Target, tartrate dehydratase from Thermotoga: MIFLIVLKYPVSLNVIRKLKTGDVVYYTGKIVVMDRSVVDILEKYERYEGTKLYDLTGEIVVLGTFRKNKLQFQEMTEELLERLFLLGVNGVILERVRPFSATKRFSRVLFEPLEEIRGTRRVIYKTPDSKKLEELEVEKLVLRVVQDSSGKVYSKV

Starting minibinder: QDKAISLEEIQGFRRQFKRFRRELRRLKKAGNKEEYRKVQLKLFQAAEEYLDLKEKRGFSYGQLQ

Predicted structure:
């Protein structure tokens, strides 16, 4: 019997830690889509004020922007991924995944989309230079776990 | 030199943040999503202005408790 992995927002850290490399999941709920410059704003505000301007705890995140209703992913670095996990993010969706060490250190996961990411968009904030923080509501978005919380990396055959 | 953001200015922003957060809690409880989003945008805009001022002017701080 084939077991379907169905994930619904919010996805707890306990559930995240049970996901294994190669798992295919159908995710329903919120994804936070934001420009990398918004990460800077959230971090700075928390540093100065001791409270969160926008709480990323437990969220599934994409760094990117929409252009002509198509999601354009931004490049991820080890440092930026660590910063997202420090902000409480539980998982990150990446278009082209290479190995990162932060998944093991923070017991978090990386996903790769197996289909185009579509859903109902809601702009939460737009900077003066048009960088955005958005919420995207998705239904049964097909994702593959490409790096799990133990740090194992999915090998494509 | 008087380049630093003053304590009075910081407290002004912090009062504004508190008012916005209180309104967001009220609007969330009431289920008013449209007004919630409008107030949330105002909070972000105020936060951005505050951060810009802190970076440009620095902070000159007498000890506060």
């Amino acid at each position: 019997m084939i077991f379907l992995i169905v994930l619904k927002y919010p996805v707890s850290l306990n559930v995240i830690r049970k996901l294994k490399t190669g798992d295919v999941v159908y995710y329903t709920g919120k994804i936070v889509v934001m420009d990398r410059s918004v990460v800077d704003i959230l971090e700075k505000y928390e540093r100065y004020e001791g409270t969160k301007l926008y709480d990323l705890t437990g969220e599934i995140v994409v760094l990117g922007t929409f252009r002509k209703n198509k999601l354009q992913f931004q490049e991820m670095t080890e440092e930026l991924l660590e910063r997202l996990f420090l902000l409480g993010v539980n998982g990150v969706i990446l278009e082209r995944v290479r190995p990162f060490s932060a998944t093991k250190r923070f017991s978090r996961v990386l996903f790769e989309p197996l289909e185009e990411i579509r859903g109902t968009r809601r702009v939460i904030y737009k900077t003066p230079d048009s960088k955005k923080l958005e919420e995207l509501e998705v239904e049964k978005l097909v994702l593959r776990v490409v790096q799990d919380s133990s740090g194992k990396v999915y090998s494509k055959v | 030199q008087d380049k630093a953001i003053s304590l009075e200015e910081i407290q002004g922003f912090r009062r504004q943040f508190k008012r916005f957060r209180r309104e967001l809690r009220r609007l969330k409880k009431a289920g008013n999503k449209e007004e919630y989003r409008k107030v949330q945008l105002k909070l972000f805009q105020a936060a951005e202005e505050y951060l810009d001022l802190k970076e440009k002017r620095g902070f000159s701080y007498g000890q506060l408790q």

Every structure and every verdict on binding here comes from computation, not from measurement.

## Variant 1

On the binder's second helix, L43 rests against target L53, and K54 against target Y48. What happens with the swaps L43Y and K54L?

Predicted affinity is higher, and this variant becomes the parent, the design on which new swaps are made. Y43 keeps target L53 and adds packing and a hydrogen bond with target Y45, while L54 still meets target Y48. The added hydroxyl and a nonpolar partner for the target's ring may both help, but their effects cannot be separated.

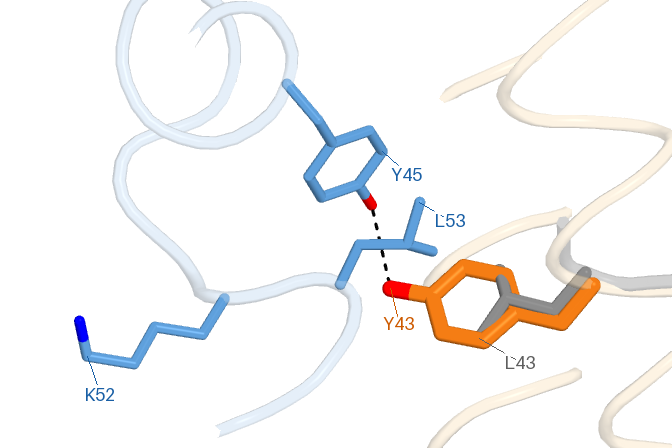
L43Y beside target Y45, K52 and L53, with the old side chain gray, the new one orange and target residues blue. Only one of the repeated predictions is pictured each time, with dashes for its possible hydrogen bonds; only those that persist from model to model count as bonds in the text.

## Variant 2

Binder F44 sits among target L53, Y54, I124, Y125 and L133, while Y50, on the same helix, hydrogen-bonds to target E49. How do the smaller side chains of F44L and Y50S fare?

They come out far behind the parent in the prediction. No reliable pose emerges, so the new contacts are unknown. Leucine may underfill the hydrophobic patch, and serine is probably too short to reach target E49.

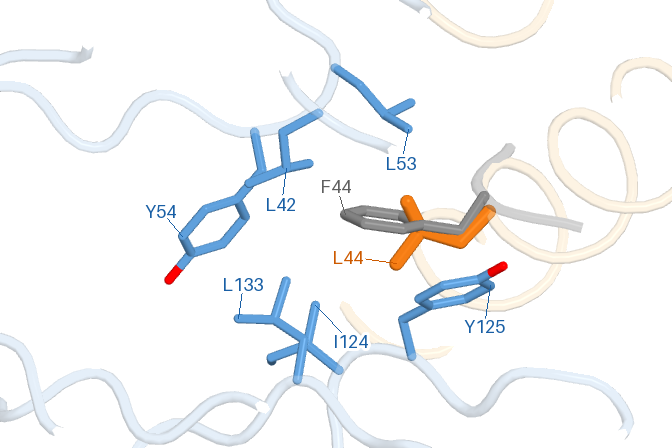
F44L, laid onto the parent's pose, among target L42, L53, Y54, I124, Y125 and L133.

## Variant 3

F17, on the binder's first helix, leans on target Y45, and binder Y50 bonds to target E49. What follows when F17Y adds a hydroxyl and Y50F removes one?

The pair is computed to be strongly unfavorable, and the binder cannot be placed with confidence. Phenylalanine cannot make the side-chain hydrogen bond to target E49, a plausible cost, though the new hydroxyl on Y17 could also be at fault.

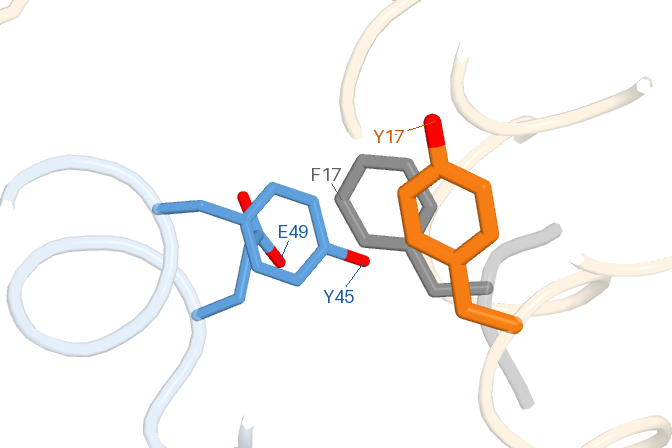
F17Y near target Y45 and E49.

## Variant 4

Binder E48, on the second helix, hydrogen-bonds to target Y125 and touches target T127 and P128, while binder Y50 pairs with target E49. What do E48L and Y50W do?

Predicted affinity is much lower than the parent's. W50 still packs against and bonds to target E49. L48 touches target I41, Y125 and T127 but gives up P128 and the hydrogen bond. That missing bond is a likely cause, although tryptophan's bulk may also matter.

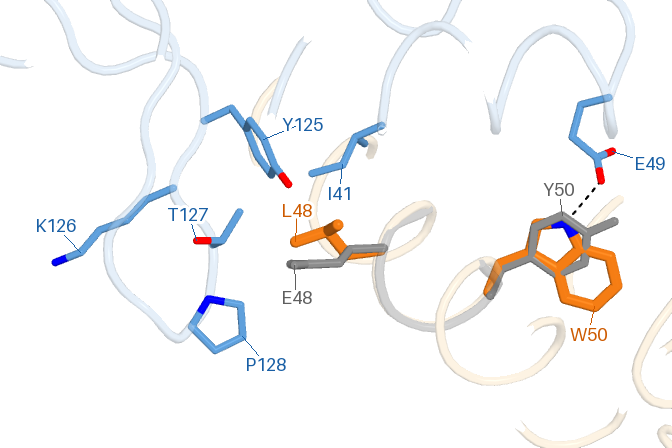
E48L and Y50W with target I41, E49, Y125, T127 and P128.

## Variant 5

R14, on the binder's first helix, forms a salt bridge with target E49 and a hydrogen bond to the backbone of target Y48. In the binder's terminal loop, F59 lies against that tyrosine and L64 grazes it. Where do R14Y, F59I and L64V leave the design?

It falls far behind in the prediction, with no dependable pose. Tyrosine cannot replace arginine's positive charge, and the smaller loop residues may cover target Y48 less well.

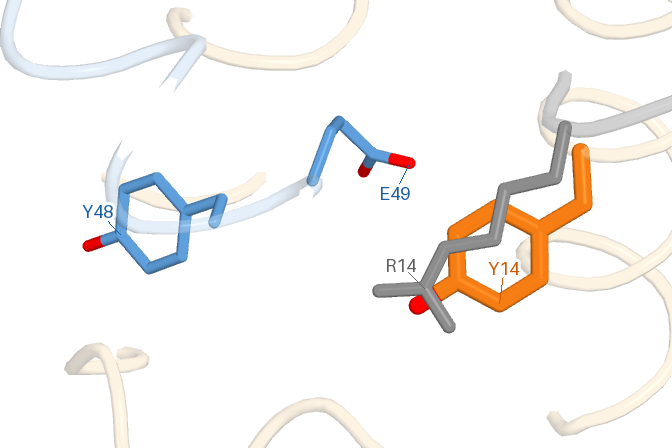
R14Y next to target Y48 and E49.

## Variant 6

Binder R37, on the second helix, presses against the like-charged target R122, and binder Y50 bonds to target E49. What is the effect of R37V with Y50R?

The combination is computed to be highly unfavorable, and its placement is uncertain. Charge alone would suggest a gain at both sites, so shape may matter more here: valine offers little reach, and a flexible arginine may be a poor substitute for the tyrosine ring.

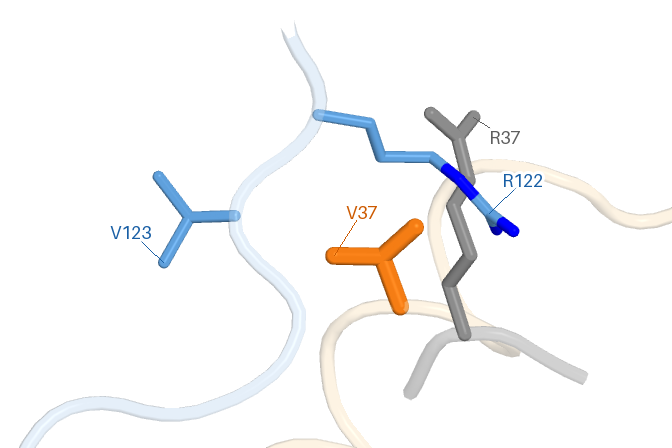
R37V near target R122 and V123.

## Variant 7

Binder R14 makes a salt bridge with target E49, and E55, late in the binder's second helix, makes one with target K44. How does the design respond to R14F and E55Q?

Its predicted affinity is far lower, and no trustworthy pose is found. Both new side chains are neutral, so the loss of charge pairing is a reasonable explanation, with each swap's share unknown.

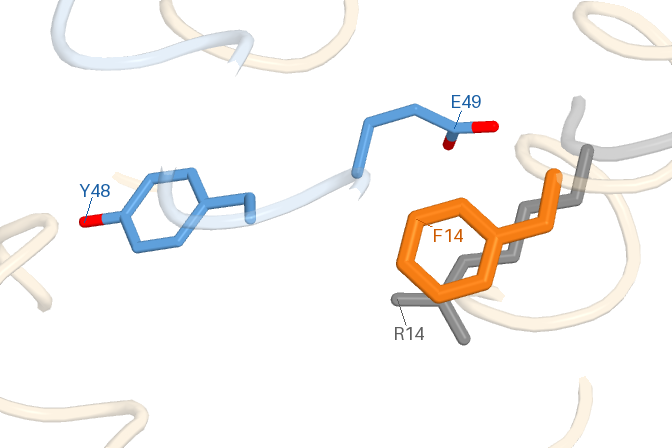
R14F beside target Y48 and E49.

## Variant 8

Binder E48 bonds to target Y125, binder L51 nestles among target K44, Y45 and Y48, and binder L64 brushes the last of these. What comes of E48W, L51M and L64P?

The variant comes out behind the parent in the prediction. M51 keeps the same neighbors, P64 has no lasting contact, and binder Y61 now reaches target Y48. W48 meets target I41 and P128 but leaves Y125, again suggesting that the glutamate's hydrogen bond is useful.

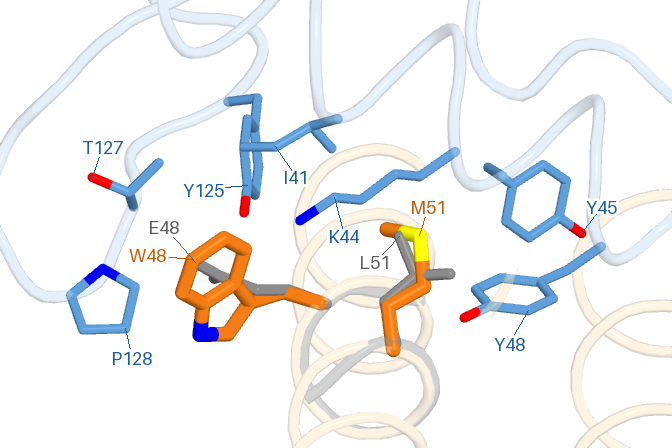
L51M and E48W among target I41, K44, Y45, Y48, Y125 and P128.

## Variant 9

Binder Y43, E48 and Y50 hydrogen-bond to target Y45, Y125 and E49, respectively. What results from Y43L, E48K and Y50R?

These swaps are computed to be very unfavorable, leaving the binding geometry unresolved. They plausibly disturb all three bonds, since leucine has no polar group, lysine reverses a charge and arginine replaces a rigid ring.

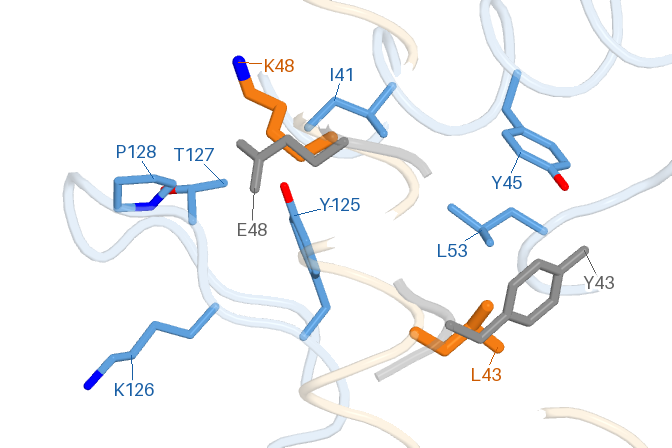
E48K and Y43L with target I41, Y45, L53, Y125, T127 and P128.

## Variant 10

In the binder's second helix, A47 tucks against target Y45 and L53, and L54 touches target Y48. How do A47F and L54V compare with the parent?

Predicted affinity is much lower, and there is no convincing pose. A phenyl ring probably overcrowds the space that alanine fits. Valine, shorter than leucine and less suited to a helix, could add to the cost.

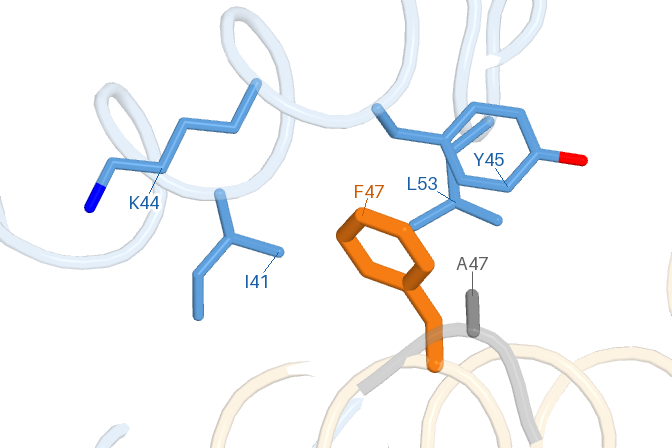
A47F amid target I41, K44, Y45 and L53.

## Variant 11

Binder R37 still lies against target R122, while Q45, two turns along the binder's helix, only skims target Y125. What do R37Y and Q45E bring?

This variant comes out ahead in the prediction and becomes the parent. Y37 lies against target R122 and I124 and hydrogen-bonds to target E135, whereas E45 remains marginal. Trading charge repulsion for aromatic packing is the likelier explanation, though neither swap is tested alone.

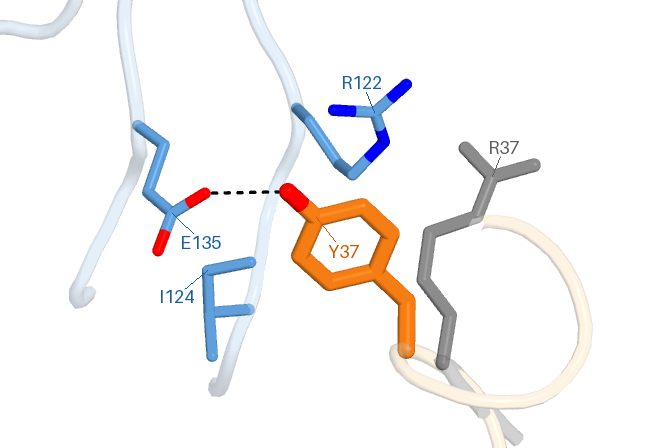
R37Y with target R122, I124 and E135.

## Variant 12

Binder F44 contacts target L42, L53, Y54, I124 and Y125, and binder L51 meets target K44, Y45 and Y48. Y61, in the binder's loop, has no stable partner. What happens with F44M, L51I and Y61W?

The set is computed to be favorable, and all three swaps carry forward. M44 settles among target L53, Y54, Y125 and L133, I51 adds target I41, and W61 reaches target R47 and Y48. Binder E55 also gains a hydrogen bond to target Y48. Methionine's flexibility and the wider packing at the other two sites could each contribute.

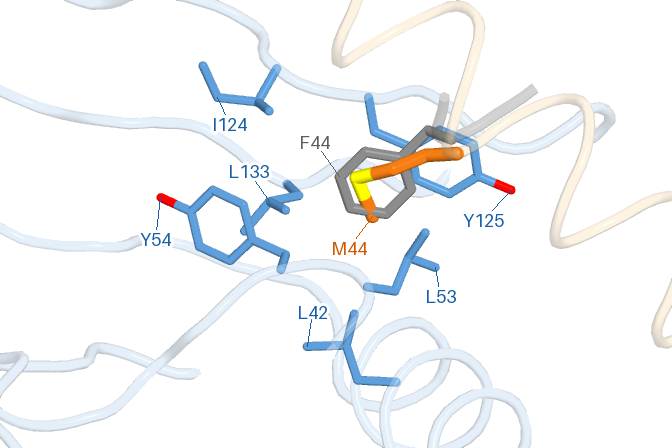
F44M among target L42, L53, Y54, I124, Y125 and L133.

## Variant 13

Binder F17 rests on target Y45, and binder W61 covers target R47 and Y48. How do F17V and W61T fare?

They come out far behind the new parent in the prediction. T61 touches target Y48 and E49 and bonds to the former's backbone, but V17 hardly reaches target Y45. Binder Y43 also loses its hold on that tyrosine, and binder R14 stops packing against target E49. New contacts, including a salt bridge from binder D52 to target K44, apparently cannot make up for these losses.

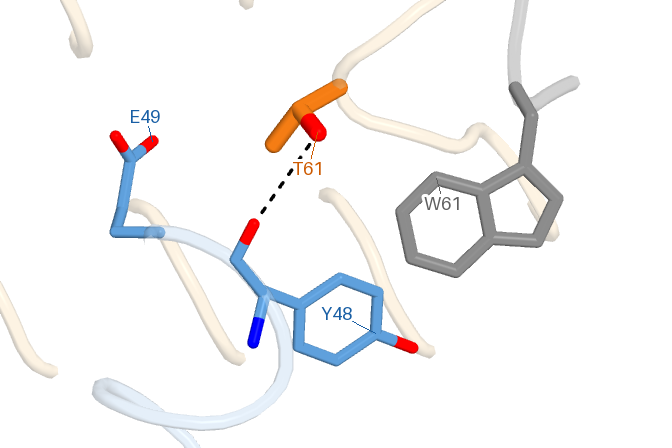
W61T near target Y48 and E49, with the parent laid onto the variant's pose.

## Variant 14

On the binder's second helix, L41 grazes target I124 and Y125, and K56 makes no consistent contact. What do L41Y and K56R do?

Predicted affinity is about the same, so the parent stays. Y41 packs against both target residues and bonds to the backbone of target K126, while R56 remains unengaged. Losses elsewhere may cancel the gain: binder M44, E48 and L64 part from target Y54, P128 and Y48, respectively.

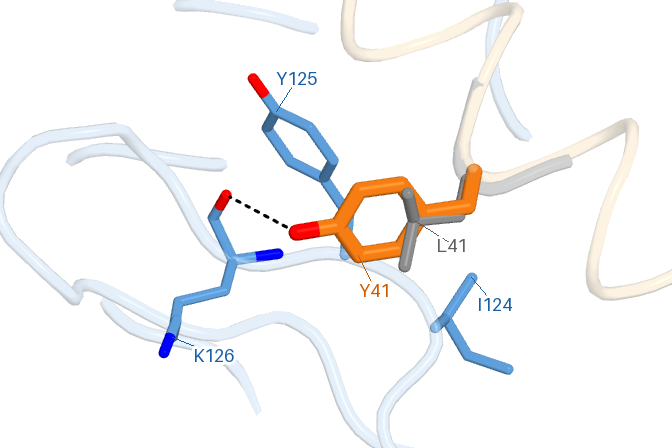
L41Y beside target I124, Y125 and K126.

## Variant 15

Binder M44 occupies the patch formed by target L53, Y54, Y125 and L133, and binder F59 leans on target Y48. What is the result of M44T and F59L?

The pair is computed to be strongly unfavorable. T44 bonds to the backbone of target I124 but no longer reaches target Y54 or L133. L59 scarcely meets target Y48, and binder W61 loses that contact. Thinner hydrophobic packing at both sites probably outweighs the new bond.

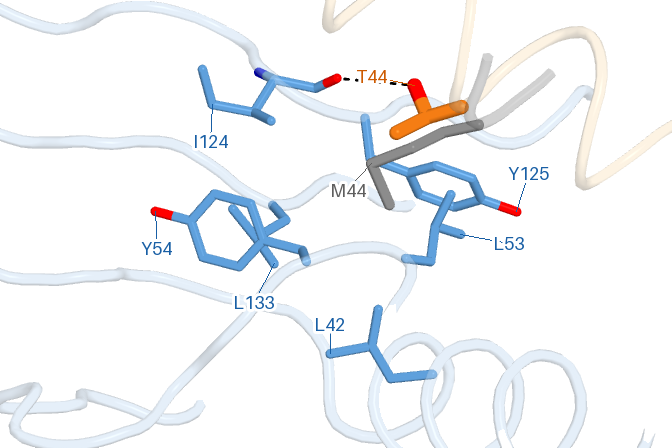
M44T among target L42, L53, Y54, I124, Y125 and L133.

## Variant 16

Binder E55 packs against target K44 and Y48, with a salt bridge to the first and a hydrogen bond to the second. Binder K33, in the second helix, and S60, in the loop, have no regular partners. How do K33E, E55D and S60D turn out?

Predicted affinity is lower. E33 just brushes target R122, and D60 stays unengaged. D55 keeps both polar links but loses the packing, and binder F59 and L64 come off target Y48. This suggests that close packing matters here as well as charge.

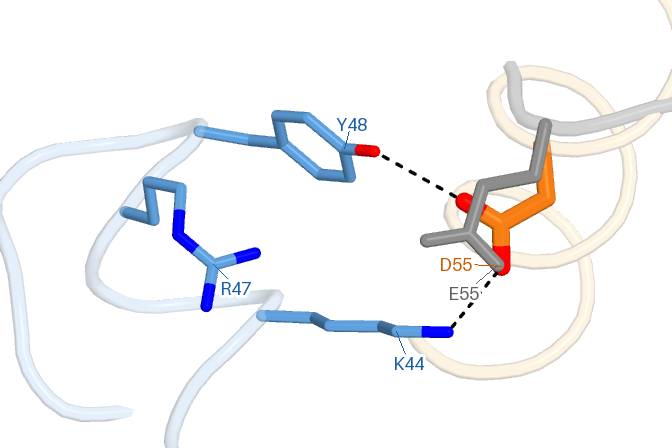
E55D with target K44, R47 and Y48.

## Variant 17

Binder Y37 lies on target R122 and I124. Binder E48 touches target I41, T127 and P128 and bonds to target Y125. What follows from Y37D and E48N?

The variant comes out far behind in the prediction. D37 forms a salt bridge with target R122, but the ring's packing disappears, as does binder E34's bridge to that arginine. N48 retains only packing against target Y125. The design seems to exchange one salt bridge for another while shedding useful contacts.

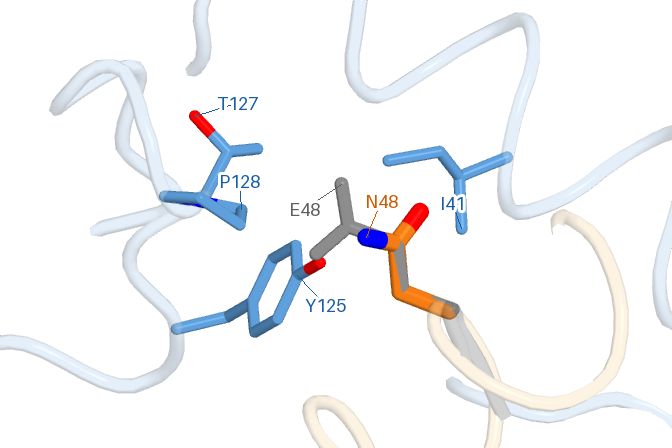
E48N near target I41, Y125, T127 and P128.

## The resulting design

Variant 12 is the best overall, with predicted affinity far higher than the start's. It carries R37Y, L43Y, F44M, Q45E, L51I, K54L and Y61W.

Its sequence: QDKAISLEEIQGFRRQFKRFRRELRRLKKAGNKEEYYKVQLKYMEAAEEYIDLLEKRGFSWGQLQ

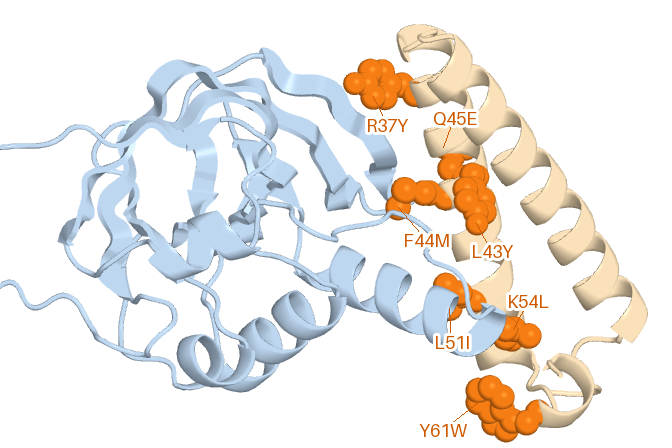
The whole final complex, with the target pale blue, the binder pale orange and side chains that differ from the start as orange spheres.

## What this target wants

The predictions favor a second helix with a closely fitted hydrophobic face. That means a sizeable nonpolar residue such as methionine at binder position 44, a small one at 47, and aliphatic ones at 51 and 54. They also favor aromatic cover: binder F17 and Y43 on target Y45, binder F59 and W61 on target Y48, and binder Y37 on target R122 and I124.

Around this core, the preferred polar partners are binder R14 and Y50 for target E49, binder E48 for target Y125, and binder E55 for target K44. Every variant that replaces one of these four has lower predicted affinity, although swaps always come in groups, so individual roles remain inferences.

The predictions argue against bulk at binder position 47, a short polar residue at 44, and trimming the aromatics around target Y45 and Y48. In these variants, a new hydrogen bond or salt bridge brings no predicted gain when established packing is lost along with it.